# Substitutions in a minibinder against barrier-to-autointegration factor

The starting design is an 89-residue helical minibinder that rests its first two helices and their adjoining loops against barrier-to-autointegration factor from ray-finned fishes (Actinopterygii).

Target: MSTTSRKYATFVSEPMLNKSVRAVPGVGDVLGRRLETRQHSQATNLLGVYLQTGRNQNKFCHWMNENCGANRQQASRSFKAMSEWSDQNL

Starting design: MSLEEEEEVIKGILNNLKVFEGLPKVSIKEMKRFLKHNTLPEYAEVLKDMNKILDKVDKKNGKEEYDPKKLIKELEKEVEKYIKKKRNQ

The two are predicted to dock like this:
Amino acid sequence: MSTTSRKYATFVSEPMLNKSVRAVPGVGDVLGRRLETRQHSQATNLLGVYLQTGRNQNKFCHWMNENCGANRQQASRSFKAMSEWSDQNL
Amino acid sequence: MSLEEEEEVIKGILNNLKVFEGLPKVSIKEMKRFLKHNTLPEYAEVLKDMNKILDKVDKKNGKEEYDPKKLIKELEKEVEKYIKKKRNQ
């Protein structure tokens, strides 16, 4: 992989507070809409999931699949973004 | 839920508050509101314990607003005390 997407680079390099869940890499319009209906409209909601599932990729991806229908590729992208952001900021 | 899982969850809840470290100030009310919105519903009992810790620190210091970095550092100490107390019960 020779380049990181603009969405990914922006997300991991910026403060997370008050960002929409749709700003999270791997979360597009369909997944975002589903997460919003489940009270997960902000990026910090998914940070909470990441942290409370122990920073564990399998647990995080399972939660994403169960709660918004994310496939493994989408959920893994979100996980990696949360992990990288957390390594820099937490 | 096992004791180790509870410890992991409360540390996760505490770590979520670090998003406030980019701001000059925060209130306990703001932190409680944030945690209500950002904690999974299956961990409501752990959130209840974290809110008691927030109340303890707030009562001890009695400020309208806090420096988030200093407040979180104090909260980290209180969470560790809570964990040690649970391990010894």

From the binder's first helix, Ile13, Asn16 and Lys18 meet target Gln52, Leu51 and Leu90 respectively, while binder Phe20 and Leu23 lie against target Leu17. From the second helix, Phe34 touches target Thr44, His37 hydrogen-bonds through its backbone to Asn45, and Asn38 hydrogen-bonds to Thr44, Asn45 and Gln52. The following loop brings Leu40 to target Val49 and Trp63, and Tyr43 to Gln52.

All structures and binding effects here, however plausible, are computed rather than measured. Each mutant is compared with the working design, the best so far.

## Leu40 to Pro

What happens when this binder loop residue becomes proline?

Result: The substitution is expected to reduce affinity greatly, and the mutant has no reliable pose. Leu40 packs against target Val49 and Trp63 and hydrogen-bonds through its backbone to Gln52. Proline is shorter, lacks the backbone NH and restricts the loop, so it may disturb both kinds of contact.

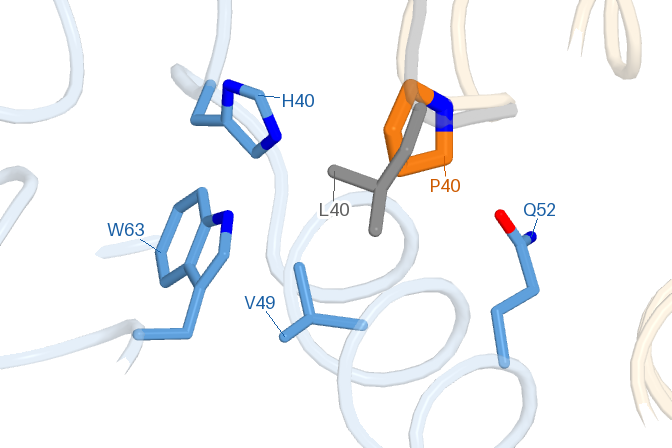
Leu40 to Pro, overlaid on the earlier pose near target Val49, Gln52 and Trp63, with the old side chain gray, the new one orange and target residues blue. These views use one predicted model apiece and draw its polar contacts as dashes; some don't hold up in repeat predictions, and the text doesn't count them.

## Val9 to Ile

Does an extra carbon in the binder's first helix matter?

Result: The modelled interaction gets much weaker, with no dependable placement on the target. Val9 only grazes target Gln52, and that marginal contact does not explain so large an effect.

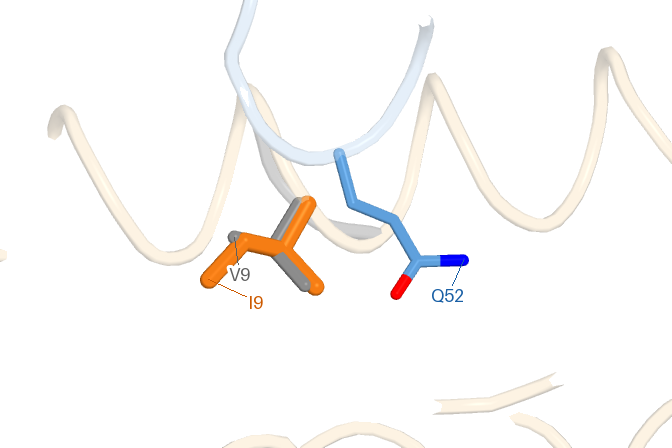
Val9 to Ile, overlaid on the earlier pose beside target Gln52.

## Thr39 to Trp

How does a large aromatic ring fare in the loop after the binder's second helix?

Result: Predicted affinity falls sharply, and the pose becomes uncertain. Thr39 scarcely reaches target Gln52, but it lies between the binder's Asn38 and Leu40, which both hydrogen-bond to that residue. A bulky replacement may unsettle this stretch.

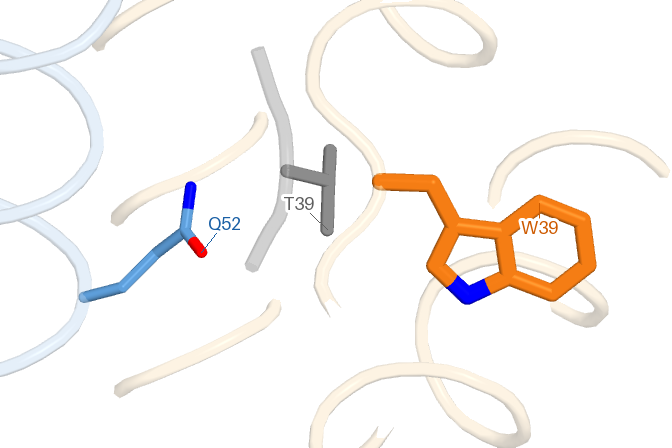
Thr39 to Trp, overlaid on the earlier pose beside target Gln52.

## Leu23 to Glu

What does an acidic side chain do in the loop after the binder's first helix?

Result: It is expected to enhance affinity greatly, and this mutant becomes the working design. Glu23 lies against target Leu17 as leucine did, presumably using its carbon stem. Binder Asn16 now also reaches target Leu47, and Phe34 reaches Leu17. The binder may be seated more snugly, though the contacts show no specific role for the charge.

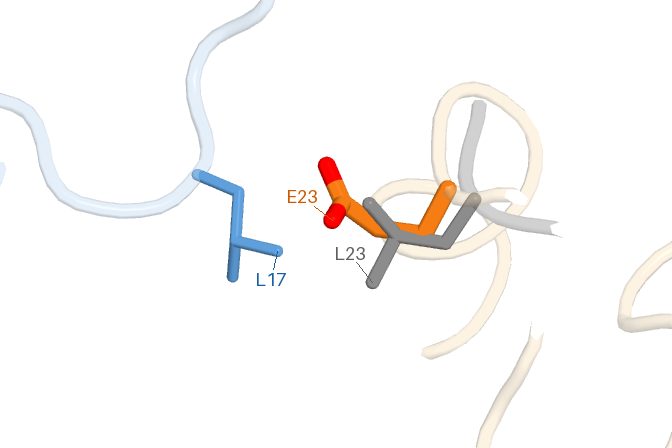
Leu23 to Glu beside target Leu17.

## Leu40 to Pro and Met50 to Phe

What follows when the loop proline is paired with phenylalanine in the binder's third helix?

Result: The modelled interaction weakens severely, leaving no trustworthy pose. Met50 has no lasting target contact, whereas Leu40 engages target Val49, Gln52 and Trp63. The earlier Pro40 mutant suggests that proline could account for the loss, but the effect of Phe50 is unknown.

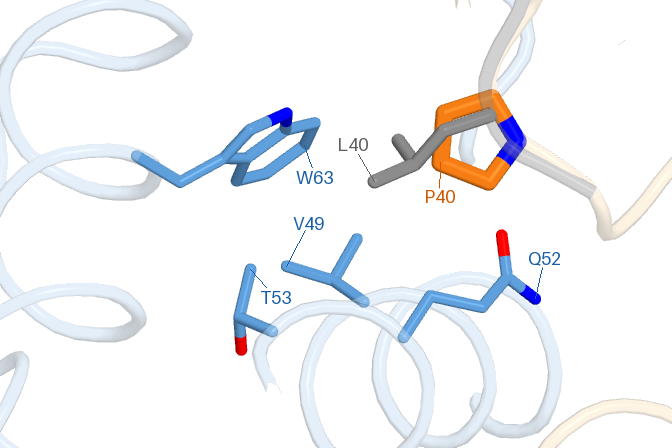
Leu40 to Pro, overlaid on the earlier pose near target Val49, Gln52, Thr53 and Trp63.

## Ile13 to Val and Phe34 to Tyr

What comes of trimming a side chain in the binder's first helix and adding a hydroxyl in its second?

Result: A large drop in affinity is predicted. Val13 only brushes target Gln52, where isoleucine packed against it, while Tyr34 keeps phenylalanine's contacts with Leu17 and Thr44. Binder Glu8 loses touch with target Gly54, and Asn16 with Leu47. The first helix seems to loosen, but either substitution could be responsible.

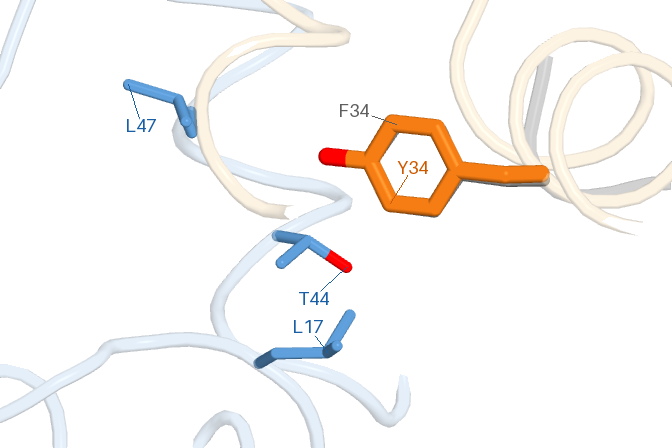
Phe34 to Tyr among target Leu17, Thr44 and Leu47.

## Gly22 to Pro

How does the loop after the binder's first helix respond to proline?

Result: The modelled interaction gets stronger, and Pro22 joins Glu23 in the working design. Glycine makes no consistent contact, whereas the proline ring rests on target Pro15. The gain plausibly comes from this nonpolar contact, and perhaps from a stiffer loop with less freedom to lose on binding.

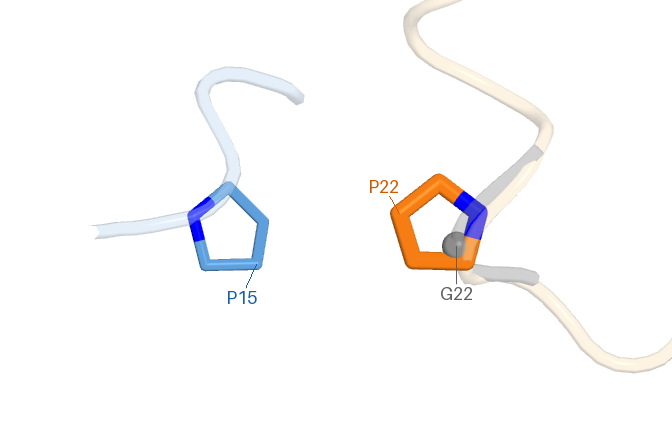
Gly22 to Pro beside target Pro15.

## Gly12 to Asp and Glu23 to Asp

What is the effect of aspartate in both the binder's first helix and the next loop?

Result: The pair is expected to reduce affinity steeply, and no convincing pose emerges. Gly12 just touches target Leu51, so a charged side chain there might crowd a nonpolar surface. Asp23 has less carbon stem than glutamate to offer target Leu17. The two effects cannot be separated.

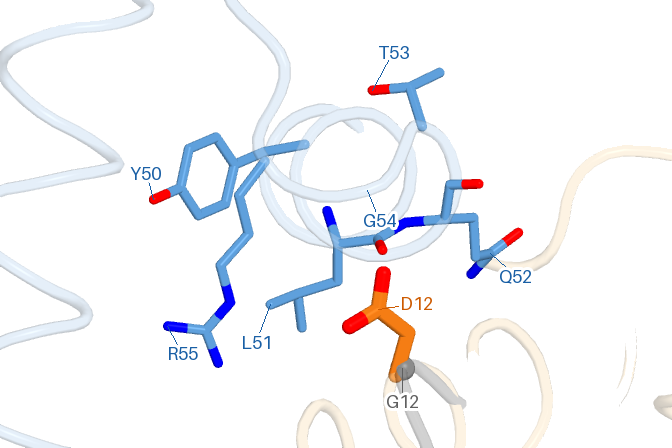
Gly12 to Asp, overlaid on the earlier pose near target Tyr50 through Arg55.

## Glu8 to Tyr and Asn16 to Leu

What happens when the binder's first helix becomes more hydrophobic at these positions?

Result: Predicted affinity rises, and both substitutions enter the working design. Glu8 has no stable contact by this stage, but Tyr8 lies across target Gln52, Thr53 and Gly54 and hydrogen-bonds to Lys59. Leu16 retains asparagine's contacts with Leu47 and Leu51 and adds Gly48, a nonpolar patch that should suit leucine better than an amide. Binder Asn15 also gains target Leu90, while Ile13 loses Gln52. The credit belongs to the pair.

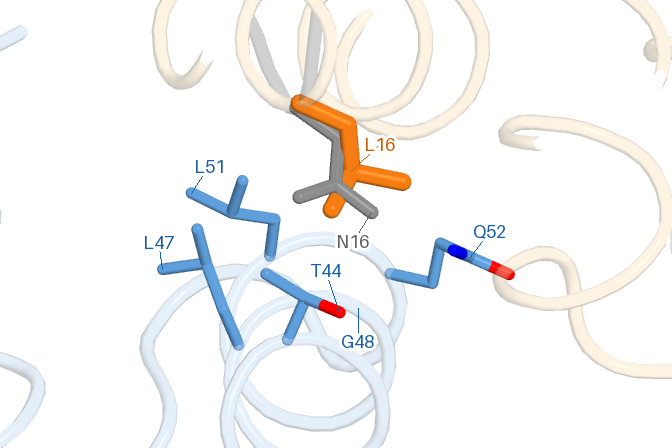
Asn16 to Leu near target Thr44, Leu47, Gly48, Leu51 and Gln52.

## Phe20 to Met and Glu23 to Arg

Does it matter if the binder swaps a ring for a flexible chain and reverses a nearby loop charge?

Result: Expected affinity is about the same, so the working design stays. Met20 only skims target Leu17, where phenylalanine packed, and Arg23 keeps glutamate's contact with it. Binder Val19 gains target Thr44 and Trp85, possibly compensating. A negative charge at position 23 appears dispensable.

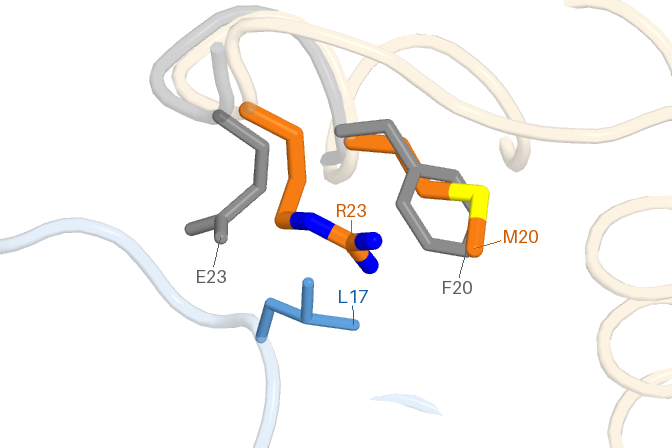
Phe20 to Met and Glu23 to Arg around target Leu17.

## Glu23 to Ile

How does a branched, nonpolar side chain fare at this binder loop position?

Result: The modelled interaction is essentially unchanged, and Glu23 is retained. Isoleucine also rests on target Leu17. Since charged and nonpolar residues both serve in this background, the contacts leave the earlier advantage of glutamate over leucine unexplained.

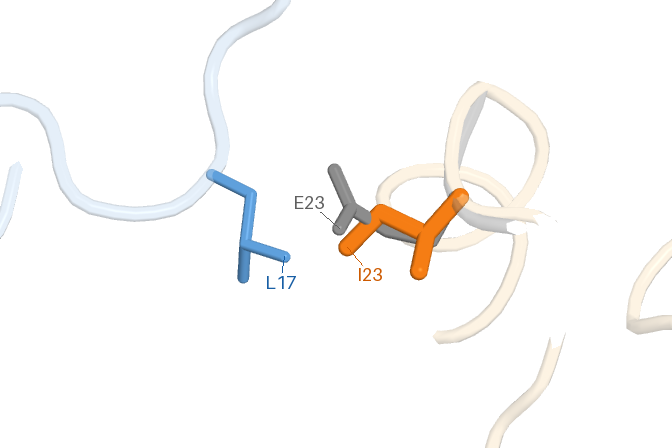
Glu23 to Ile beside target Leu17.

## Lys18 to Arg

What does exchanging basic residues in the binder's first helix do?

Result: No real change in affinity is predicted, and Lys18 stays. Both side chains lie against Leu90, the target's last residue. Each offers a long stem with a positive tip, which probably makes them interchangeable here.

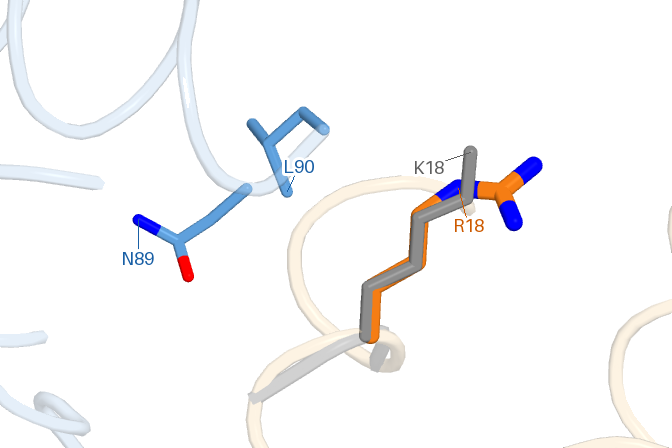
Lys18 to Arg near target Asn89 and Leu90.

## Leu40 to Trp

What happens with a larger hydrophobic residue at this binder loop position?

Result: The modelled interaction gets far weaker. Trp40 preserves leucine's backbone hydrogen bond to target Gln52 and its packing on Gln52 and Trp63, and adds Val49 and Thr53. However, binder Tyr8 loses target Gln52, Thr53 and the hydrogen bond to Lys59. The big ring seems to displace the tyrosine, so extra local contact comes at a cost elsewhere.

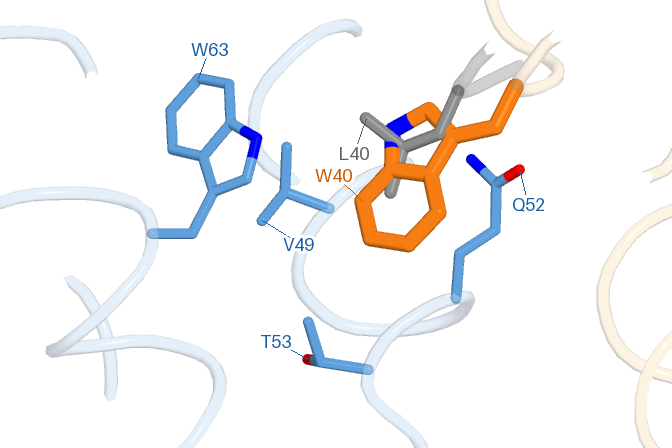
Leu40 to Trp among target Val49, Gln52, Thr53 and Trp63.

## Leu16 to Asp and Val19 to Gln

How does the binder's first helix respond to these polar replacements?

Result: They are expected to reduce affinity drastically, and the mutant has no settled pose. Leu16 covers target Leu47, Gly48 and Leu51, and Val19 touches Leu17. Burying a carboxylate against leucines is probably costly, although Gln19 may share the blame.

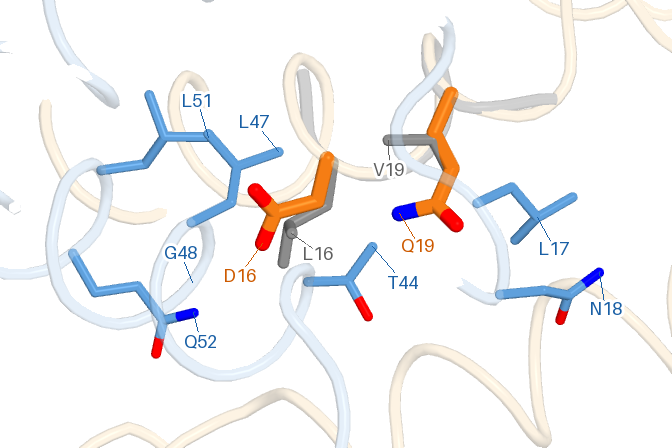
Leu16 to Asp and Val19 to Gln, overlaid on the earlier pose near target Leu17, Leu47, Gly48 and Leu51.

## Tyr8 to Gly and Val9 to Ile

What follows from removing one side chain in the binder's first helix and enlarging its neighbour?

Result: Predicted affinity holds roughly level, and the working design is kept. Gly8 gives up tyrosine's contacts with target Gln52, Thr53, Gly54 and Lys59, and binder Asn15 loses target Leu90. Ile9 packs against Gln52, which valine only grazed, and may offset these losses. Its poor showing in the starting design suggests that its effect depends on the surrounding residues.

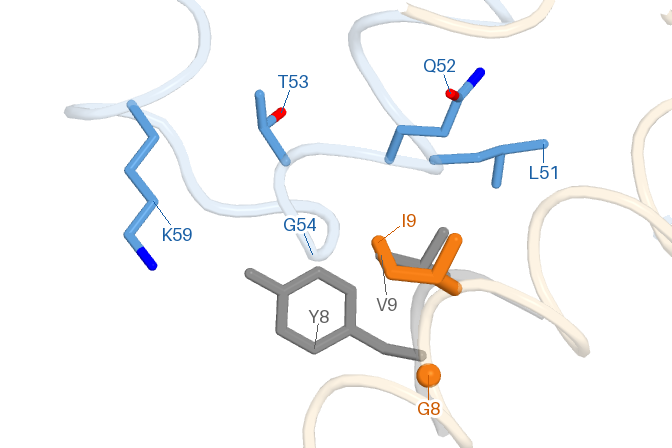
Tyr8 to Gly and Val9 to Ile near target Leu51, Gln52, Thr53, Gly54 and Lys59.

## Thr39 to Lys

What does a long, basic side chain do in the loop after the binder's second helix?

Result: The modelled interaction becomes much weaker. Like threonine, Lys39 hardly touches target Gln52. Binder Ile13 regains Gln52 and Asn15 loses target Leu90, shifts that scarcely explain the loss. Together with the tryptophan mutant, this suggests that the loop prefers a compact residue here.

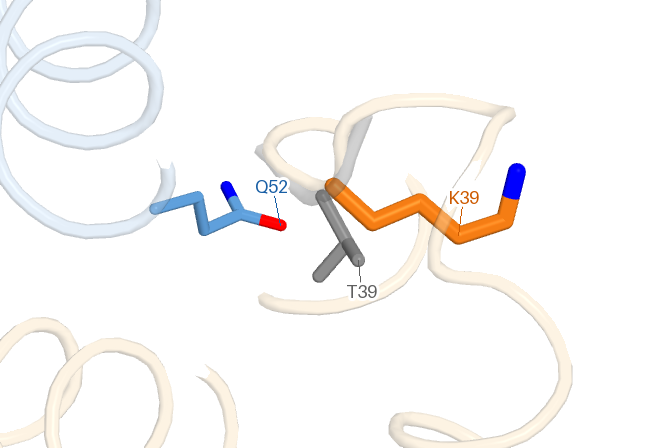
Thr39 to Lys beside target Gln52.

## What this target wants from a binder

The best design carries Glu8 to Tyr, Asn16 to Leu, Gly22 to Pro and Leu23 to Glu. Its interface is modelled with confidence, and its predicted affinity is far above that of the start.

Final design: MSLEEEEYVIKGILNLLKVFEPEPKVSIKEMKRFLKHNTLPEYAEVLKDMNKILDKVDKKNGKEEYDPKKLIKELEKEVEKYIKKKRNQ

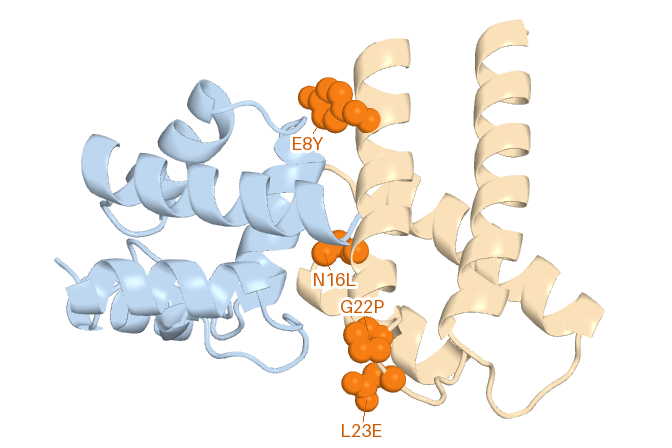
The whole final complex, with the target pale blue, the binder pale orange and side chains that differ from the start as orange spheres.

The predictions favor nonpolar cover for the target's hydrophobic patches: binder Leu16 over target Leu47, Gly48 and Leu51, Pro22 on Pro15, and Val19, Phe20 and Phe34 around Leu17. Binder position 23 accepts Glu, Ile or, alongside Met20, Arg, and position 18 takes Lys or Arg. Tyr8 reaches target Lys59 but is dispensable when Ile9 is present.

They also favor preserving the binder's stretch from His37 to Leu40. His37 and Asn38, never varied, supply the hydrogen bonds around target Thr44 and Asn45. Position 39 does best with compact threonine, and position 40 with a medium-sized leucine against target Gln52 and Trp63.

The models argue against Pro or Trp at binder position 40, and Trp or Lys at 39. The pairs Asp12 with Asp23, Asp16 with Gln19, and Val13 with Tyr34 are also disfavored, though none of these substitutions was tried alone.